Engineer: The surface this nanobody covers is a patch of helices, strands and loops on a glutathione S-transferase from Actinomycetes.

The target sequence is: MTSILHLARLHDWTAALTNPLGYQISTRGATLNETGFIHGSTAAQLPVVAEFLYTGDPAELVVLVVDLTAVDAAGTEVKWEDGGAGELYPHIYGPITAAMVKAALPAGFDGAHFQMPDLTGLGVLNNPPQQLG

The starting binder is: EVQVVESGGGLVQPGGSLRLSCAASGFSSSTIIIAMGWYRQAPGNQHERVAIITEDGATAYPDSVKGRFTISRDNAKNTGYLQMNSLKSEDTAVYYCATGLFSPRRGFGLYWGQGTQVTVSS

Co-folded model of the target and the binder:
């Protein structure tokens, strides 16, 4: 089973568990409604994204491991789109629900460096699918 | 087209100082620079993160440069700066600016410059 990652504030994820509309934060400071999608990452992509979006944020963070099979089963589209300089990022075109999330793993910074949680056995993509021109 | 251009690199003696600049352009007025960062790469090494500054002024540095390097930004000019003091031979690298942009239609995007060489040599 293939998974992608989304970095969330713990409070936002916890609030979403009782929200019938699900989790709707795309990135720090931007919602699903504003952008049309929730920004996701591969394992290799997430540390830099975390550094740019969450440096200095006092909130506790969680890495959501999003099961792409469950996303598809919910009828939610995931598009691999240019997230800067031709690098593809997975964009989730709908809310994230609890049924889509295999794990919510605590995460944080050690100084300037984002510390990835242990992703073993969760089927997380390390790199974007190869782009065909 | 989004462009990120570094400048200010060069040759300096140990203990010296340099100031790098990073100019970002090619995006609409609705686009926000969420963060600017500096990364460096010496031959045969992985990229090392050396500084980041967010739109609200929060900064972070690894221990290897903390106290010697200072990142800043001028939001009116869409330009970031890295002041590098007390330079050591270990600081020799190509320095890359990275800029995180957000816009309503594109969401978050990450853009890199082509790099500027810093050489610390006696």
């Amino acid at each position: 089973m293939t998974s992608i990652l989304h970095l969330a504030r713990l409070h936002d994820w916890t609030a979403a568990l009782t929200n019938p509309l699900g989790y709707q934060i795309s990135t720090r400071g931007a919602t699903l409604n504003e952008t049309g999608f929730i920004h996701g990452s591969t394992a290799a992509q997430l540390p830099v994204v975390a550094e740019f979006l969450y440096t200095g944020d006092p909130a506790e963070l969680v890495v959501l491991v999003v099961d792409l099979t469950a996303v598809d089963a919910a009828g939610t589209e995931v598009k691999w789109e240019d997230g800067g300089a031709g690098e593809l990022y997975p964009h989730i075109y709908g809310p994230i629900t609890a049924a889509m999330v295999k794990a919510a793993l605590p995460a944080g910074f050690d100084g300037a460096h984002f510390q990835m949680p242990d992703l073993t056995g969760l089927g997380v993509l390390n790199n974007p699918p190869q782009q065909l021109g | 087209e989004v462009q990120v251009v570094e400048s200010g690199g060069g040759l300096v003696q140990p203990g010296g100082s340099l100031r790098l600049s990073c100019a970002a352009s090619g995006f609409s007025s609705s686009t926000i620079i969420i963060a600017m960062g500096w990364y460096r790469q010496a031959p045969g090494n992985q990229h090392e993160r050396v500084a980041i500054i967010t739109e609200d002024g929060a900064t972070a540095y690894p221990d290897s440069v903390k106290g010697r390097f200072t990142i800043s930004r001028d939001n009116a000019k869409n330009t970031g700066y890295l002041q590098m003091n007390s330079l050591k031979s270990e600081d020799t690298a190509v320095y890359y600016c990275a800029t995180g942009l957000f816009s309503p239609r594109r969401g978050f995007g990450l853009y890199w410059g082509q790099g500027t060489q810093v050489t610390v040599s006696s």

Numbering runs sequentially along each chain, without an antibody scheme. Where do they meet?

Analyst: The structures and binding effects here are all inferred by computation, not observed. Binder Ala35, Tyr39, Ile52, Ala98, Phe108 and Leu110 gather around the target's helical Phe52. Binder Arg49 and Asp56 form salt bridges with target Glu51 and Arg28, respectively.

Engineer: How does binding shift, if at all, with Gly100→Arg and Phe102→Trp in the binder's CDR3?

Analyst: It is predicted to shift far downward, so the starting design stays. Gly100 grazes target Phe52, and Phe102 rests on target Ala30 and Thr35. The mutant cannot be placed reliably. Crowding is plausible, but this pair alone cannot assign blame.

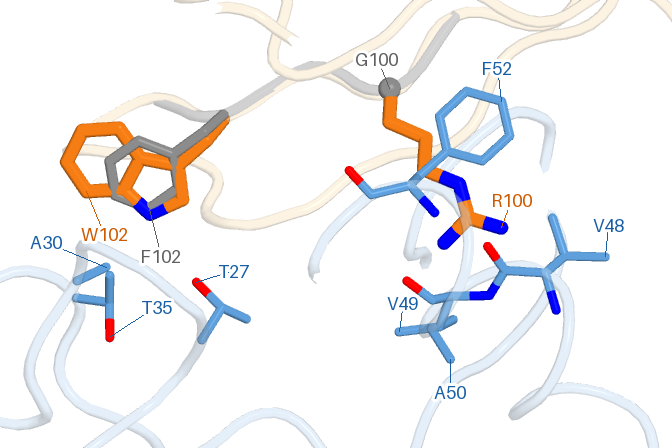
Gly100→Arg and Phe102→Trp overlaid on the earlier pose, with old side chains gray, new ones orange, and target residues, including Ala30, Thr35 and Phe52, blue. Dashes in these pictures mark polar contacts in a single prediction; the text follows the consensus of the predictions, so the two can differ.

Engineer: Were the binder to carry Ile34→Thr and Met36→Ile in CDR1, how would it fare?

Analyst: Likely better, and both carry forward into the best design so far. Ile34 lies against target Leu53, whereas the smaller, polar threonine only brushes target Phe52. Binder position 36 skims that ring either way. These contacts don't explain the gain.

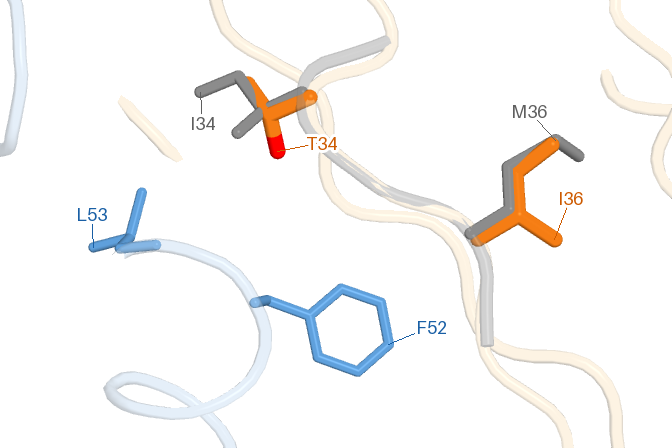
Ile34→Thr and Met36→Ile beside target Phe52 and Leu53.

Engineer: Should Ala35→Met in CDR1 with Ala60→Phe in CDR2 bind worse than the best design so far?

Analyst: Yes, it is predicted to. Met35 keeps alanine's contact with target Phe52, while binder position 60 trades target Ala112 for Thr55 and Gly56. Despite some new packing elsewhere, binder Arg49 loses its salt bridge and Ile52 its contact with target Glu51. The added bulk may displace these neighbours.

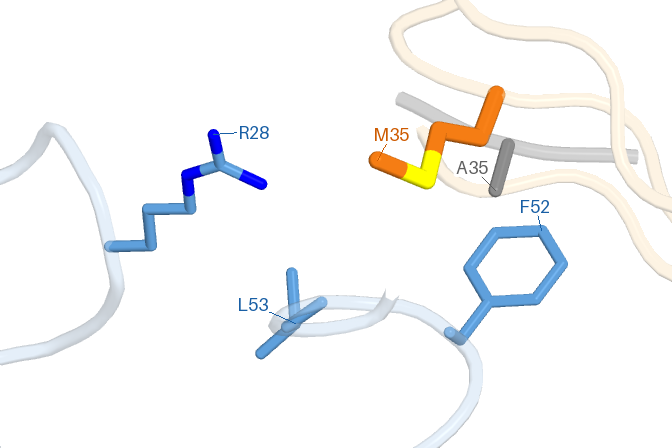
Ala35→Met beside target Arg28, Phe52 and Leu53.

Engineer: Does Ile36→Pro shift binding?

Analyst: Sharply downward, in the prediction. Isoleucine scarcely reaches target Phe52, yet the mutant has no dependable bound arrangement. Proline restricts the backbone and lacks an amide hydrogen, so it may distort CDR1.

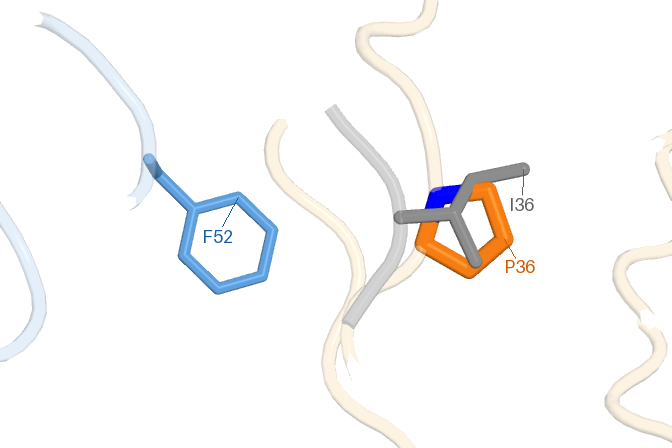
Ile36→Pro near target Phe52.

Engineer: How would Thr54→Ile in CDR2 with Leu110→Val in CDR3 fare?

Analyst: Likely worse. Binder position 54 still meets target Thr55. Val110 keeps leucine's contact with target Phe52 and backbone hydrogen bond to Gly83, but loses target Val48. Shorter reach may be the cost, though neither substitution is isolated.

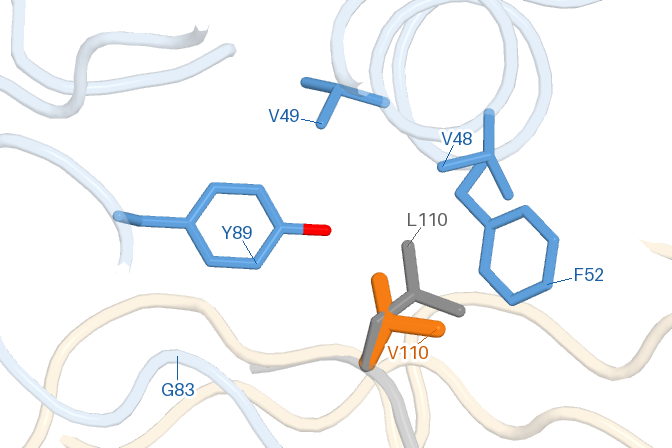
Leu110→Val with target Val48, Phe52 and Gly83.

Engineer: Should Ile33→Leu with Ile36→Met weaken binding?

Analyst: Yes, weaker binding is expected. In CDR1, position 33 has no lasting target contact with either residue, and position 36 stays at the fringe of target Phe52. The contacts leave the loss unexplained.

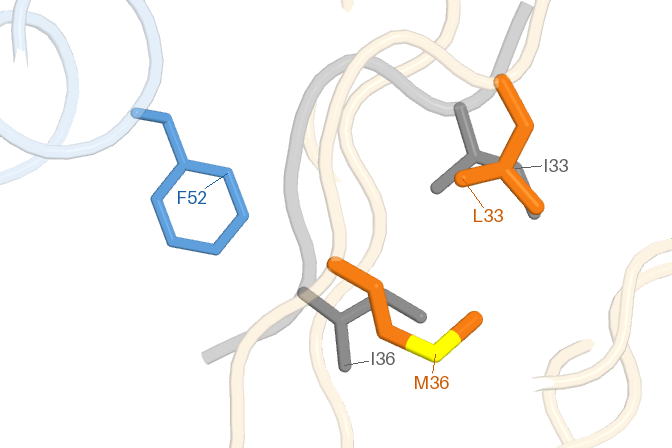
Ile33→Leu and Ile36→Met with target Phe52.

Engineer: Which way, if any, does Gly109→Ser move binding?

Analyst: Upward, as modelled, and it joins the best design so far. This CDR3 glycine hardly meets target Gly83, whereas serine settles against it, and binder Tyr111 gains contact with target Ala85. A small side chain may fill a gap and steady the loop.

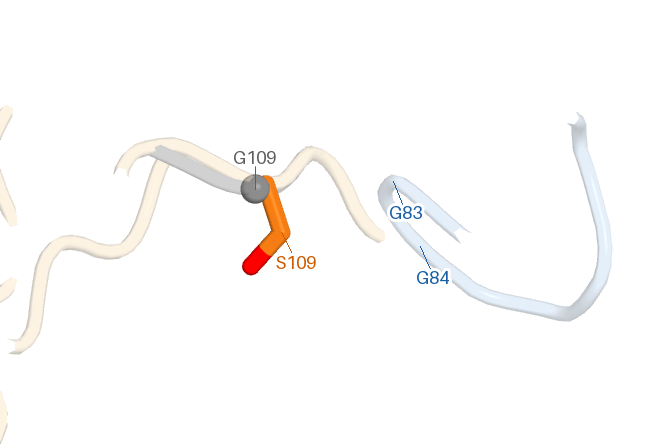
Gly109→Ser beside target Gly83 and Gly84.

Engineer: Were CDR3 to carry Pro104→Lys, how would the binder compare?

Analyst: Likely worse. Proline skims target Glu34 and Thr35, while lysine lies against Glu34. Binder Arg49 gains a hydrogen bond to target His113, and binder Glu55 a salt bridge to target Arg28. Those additions don't account for a decline.

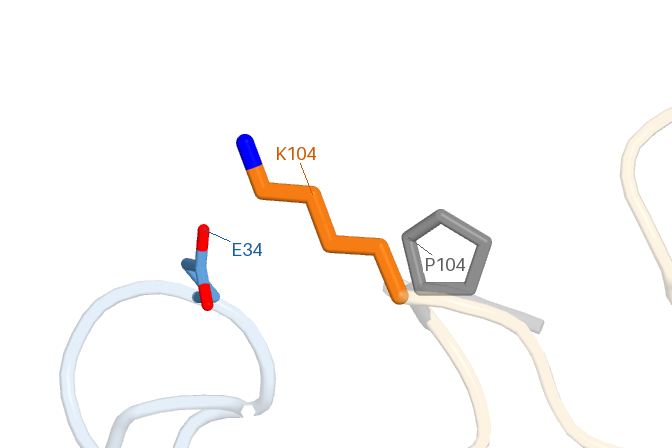
Pro104→Lys beside target Glu34.

Engineer: Should Thr54→Asn with Pro104→Ile bind worse?

Analyst: No, likely about the same, so neither is kept. Asn54 replaces packing on target Thr55 with a hydrogen bond to its backbone. Ile104 engages more than proline, resting on target Glu34 and making a backbone hydrogen bond to target Thr35. Target Arg28 gains contacts too, but binder Phe102 loses Thr35, so the changes may offset each other.

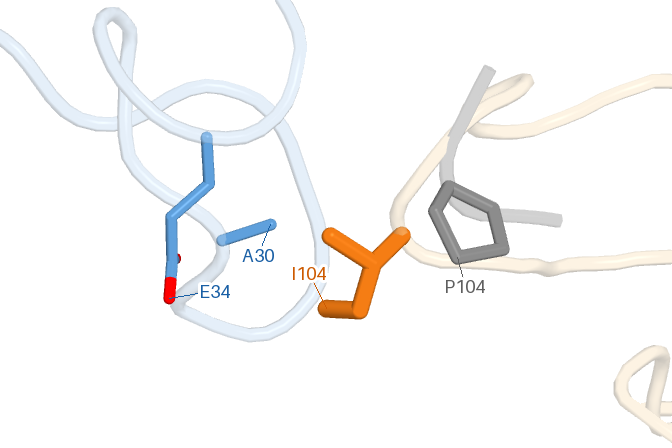
Pro104→Ile near target Ala30 and Glu34.

Engineer: How does binding respond to Ile36→Val with Arg106→Gly?

Analyst: No real shift is predicted, and neither carries forward. Valine, like isoleucine, brushes target Phe52. In CDR3, glycine gives up a salt bridge to target Asp82 and merely grazes target Phe37, suggesting that bridge adds little, unless valine compensates.

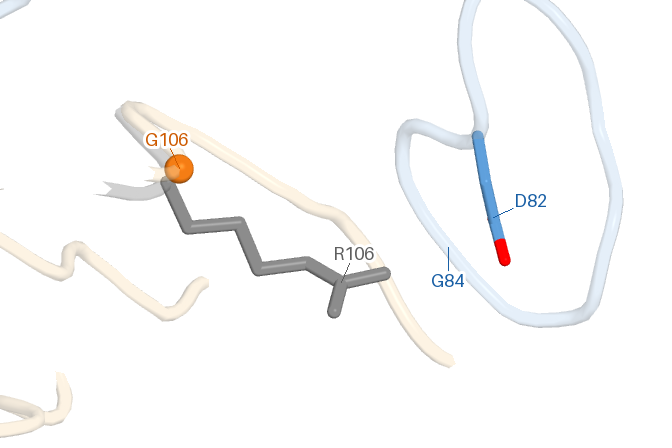
Arg106→Gly with target Asp82 and Gly84.

Engineer: How would a mutant with Leu110→Ile and Tyr111→Arg in CDR3 fare?

Analyst: Likely far worse. Ile110 meets target Val48 and Val49 but loses Phe52 and the backbone bond to Gly83. Arg111 only skims target Gly84 and Ala85, where tyrosine sits snugly. Branching nearer the backbone, losing the flat ring, or both could unseat this stretch.

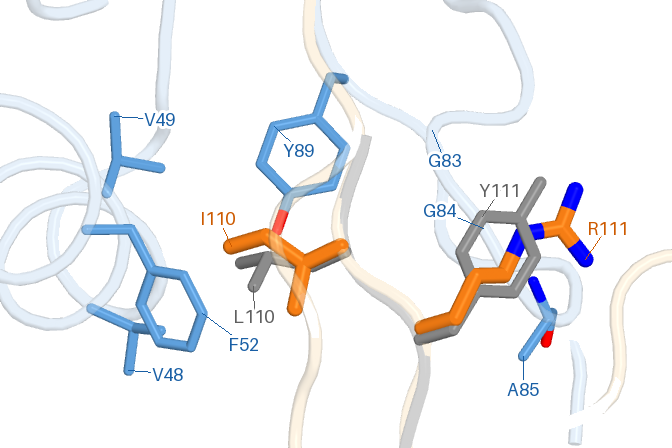
Leu110→Ile and Tyr111→Arg with target Val48, Val49, Phe52 and Gly83 through Ala85.

Engineer: Should Arg105→Met cost any affinity?

Analyst: No, predicted affinity is about the same, and arginine stays. This CDR3 residue only brushes target Thr35 and Phe37, and methionine makes no persistent contact, so the charge seems dispensable.

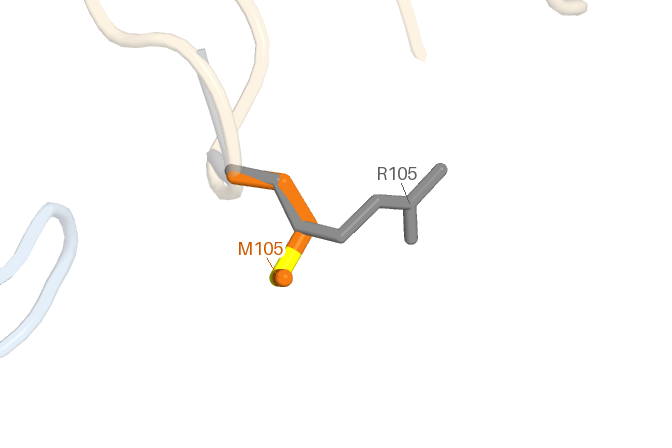
Arg105→Met, with no target residue close enough to draw.

Engineer: What shift, if any, comes with Leu110→Ser?

Analyst: Predicted binding goes down. The backbone hydrogen bond to target Gly83 survives, but small, polar serine loses the packing against target Val48 and Phe52. That suggests leucine's hydrophobic side chain matters in its own right.

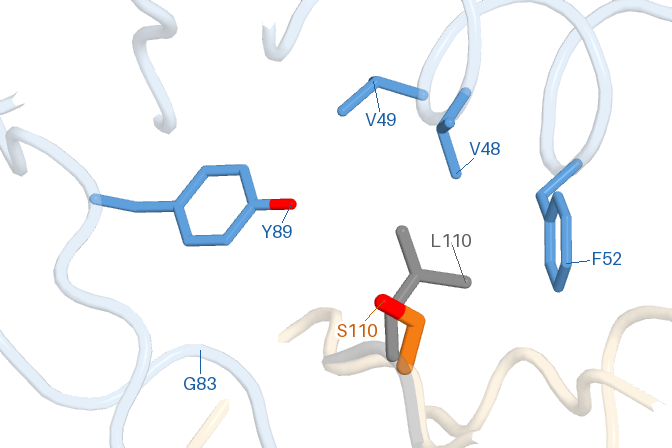
Leu110→Ser with target Val48, Phe52 and Gly83.

Engineer: With Ala60→Asn and Arg105→Gly, how would the binder compare with the best design so far?

Analyst: Likely on par, so neither is adopted. Asn60 retains contact with target Ala112 and adds a hydrogen bond to target Gly111's backbone, while binder Pro62 also reaches Ala112. Gly105 remains as peripheral as arginine. The new bond may simply replace one with water.

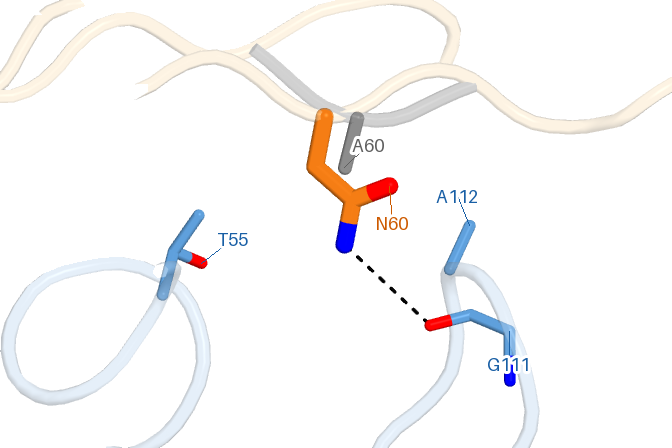
Ala60→Asn near target Thr55, Gly111 and Ala112.

Engineer: Should Gly100→Arg on its own bind worse?

Analyst: Yes, far worse in the prediction. Glycine's light contact with target Phe52 gives way to a complex that cannot be modelled reliably. This substitution is damaging without Phe102→Trp, probably because a long, charged side chain has no room there.

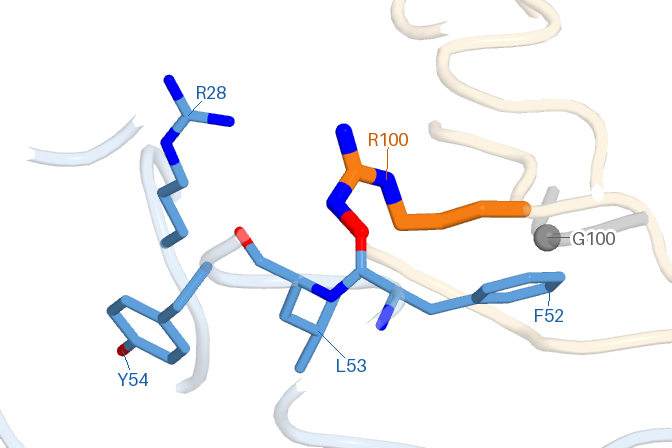
Gly100→Arg with target Arg28, Phe52, Leu53 and Tyr54.

Engineer: Does binding move with Ile32→Thr and Ile36→Trp in CDR1?

Analyst: It is predicted to move upward, making this the best design so far. Binder position 32 has no stable target contact before or after, and tryptophan, like isoleucine, only grazes target Phe52. The contacts don't explain the gain, and neither substitution can take sole credit.

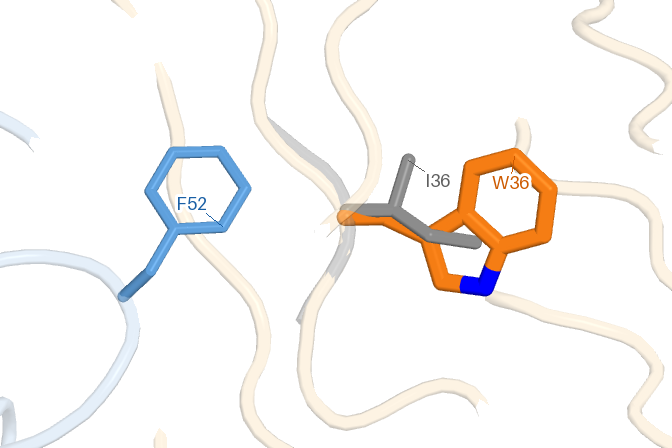
Ile36→Trp near target Phe52.

Engineer: Were CDR1 to carry Gly37→Met, how would the binder do?

Analyst: Likely far worse. Glycine scarcely meets target Phe52. Methionine presses on target Glu51 and Phe52, but binder Tyr39 loses its contact with that ring. The new side chain probably occupies space the ring needs.

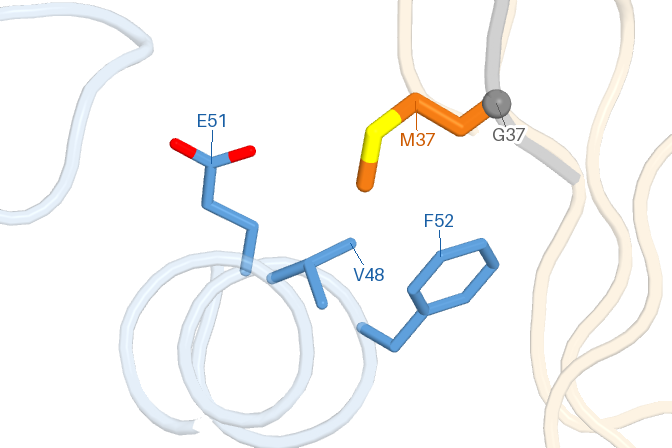
Gly37→Met beside target Val48, Glu51 and Phe52.

Engineer: Which design comes out best overall?

Analyst: The one carrying Ile32→Thr, Ile34→Thr, Met36→Trp and Gly109→Ser, which is predicted to bind far better than the start.

Its sequence is: EVQVVESGGGLVQPGGSLRLSCAASGFSSSTTITAWGWYRQAPGNQHERVAIITEDGATAYPDSVKGRFTISRDNAKNTGYLQMNSLKSEDTAVYYCATGLFSPRRGFSLYWGQGTQVTVSS

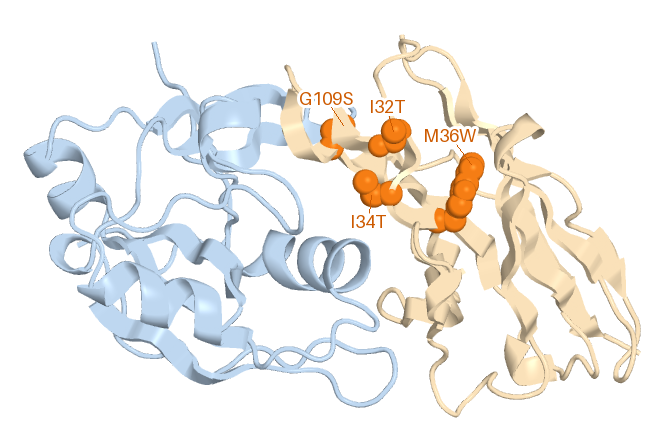
The final complex, with the target pale blue, the binder pale orange, and side chains that differ from the start as orange spheres.

Engineer: What does this target want from a binder?

Analyst: The predictions favor a hydrophobic cradle for target Phe52, lined by binder Ala35, Tyr39, Ile52, Ala98, Phe108 and Leu110, with glycines at 37 and 100 apparently leaving room. Leucine suits binder position 110, reaching both target Val48 and Phe52 while its backbone bonds to Gly83. Beside it, the favored design has small Ser109 and aromatic Tyr111 along target Gly83 through Ala85, and it keeps the salt bridges from binder Arg49 and Asp56.

In CDR1, they favor threonines at 32 and 34 with tryptophan at 36, though only paired substitutions support this. Binder position 105 looks tolerant. They disfavor bulk at 37 or 100, proline at 36, lysine at 104 and loss of leucine's packing at 110, and extra contacts alone do not ensure stronger predicted binding.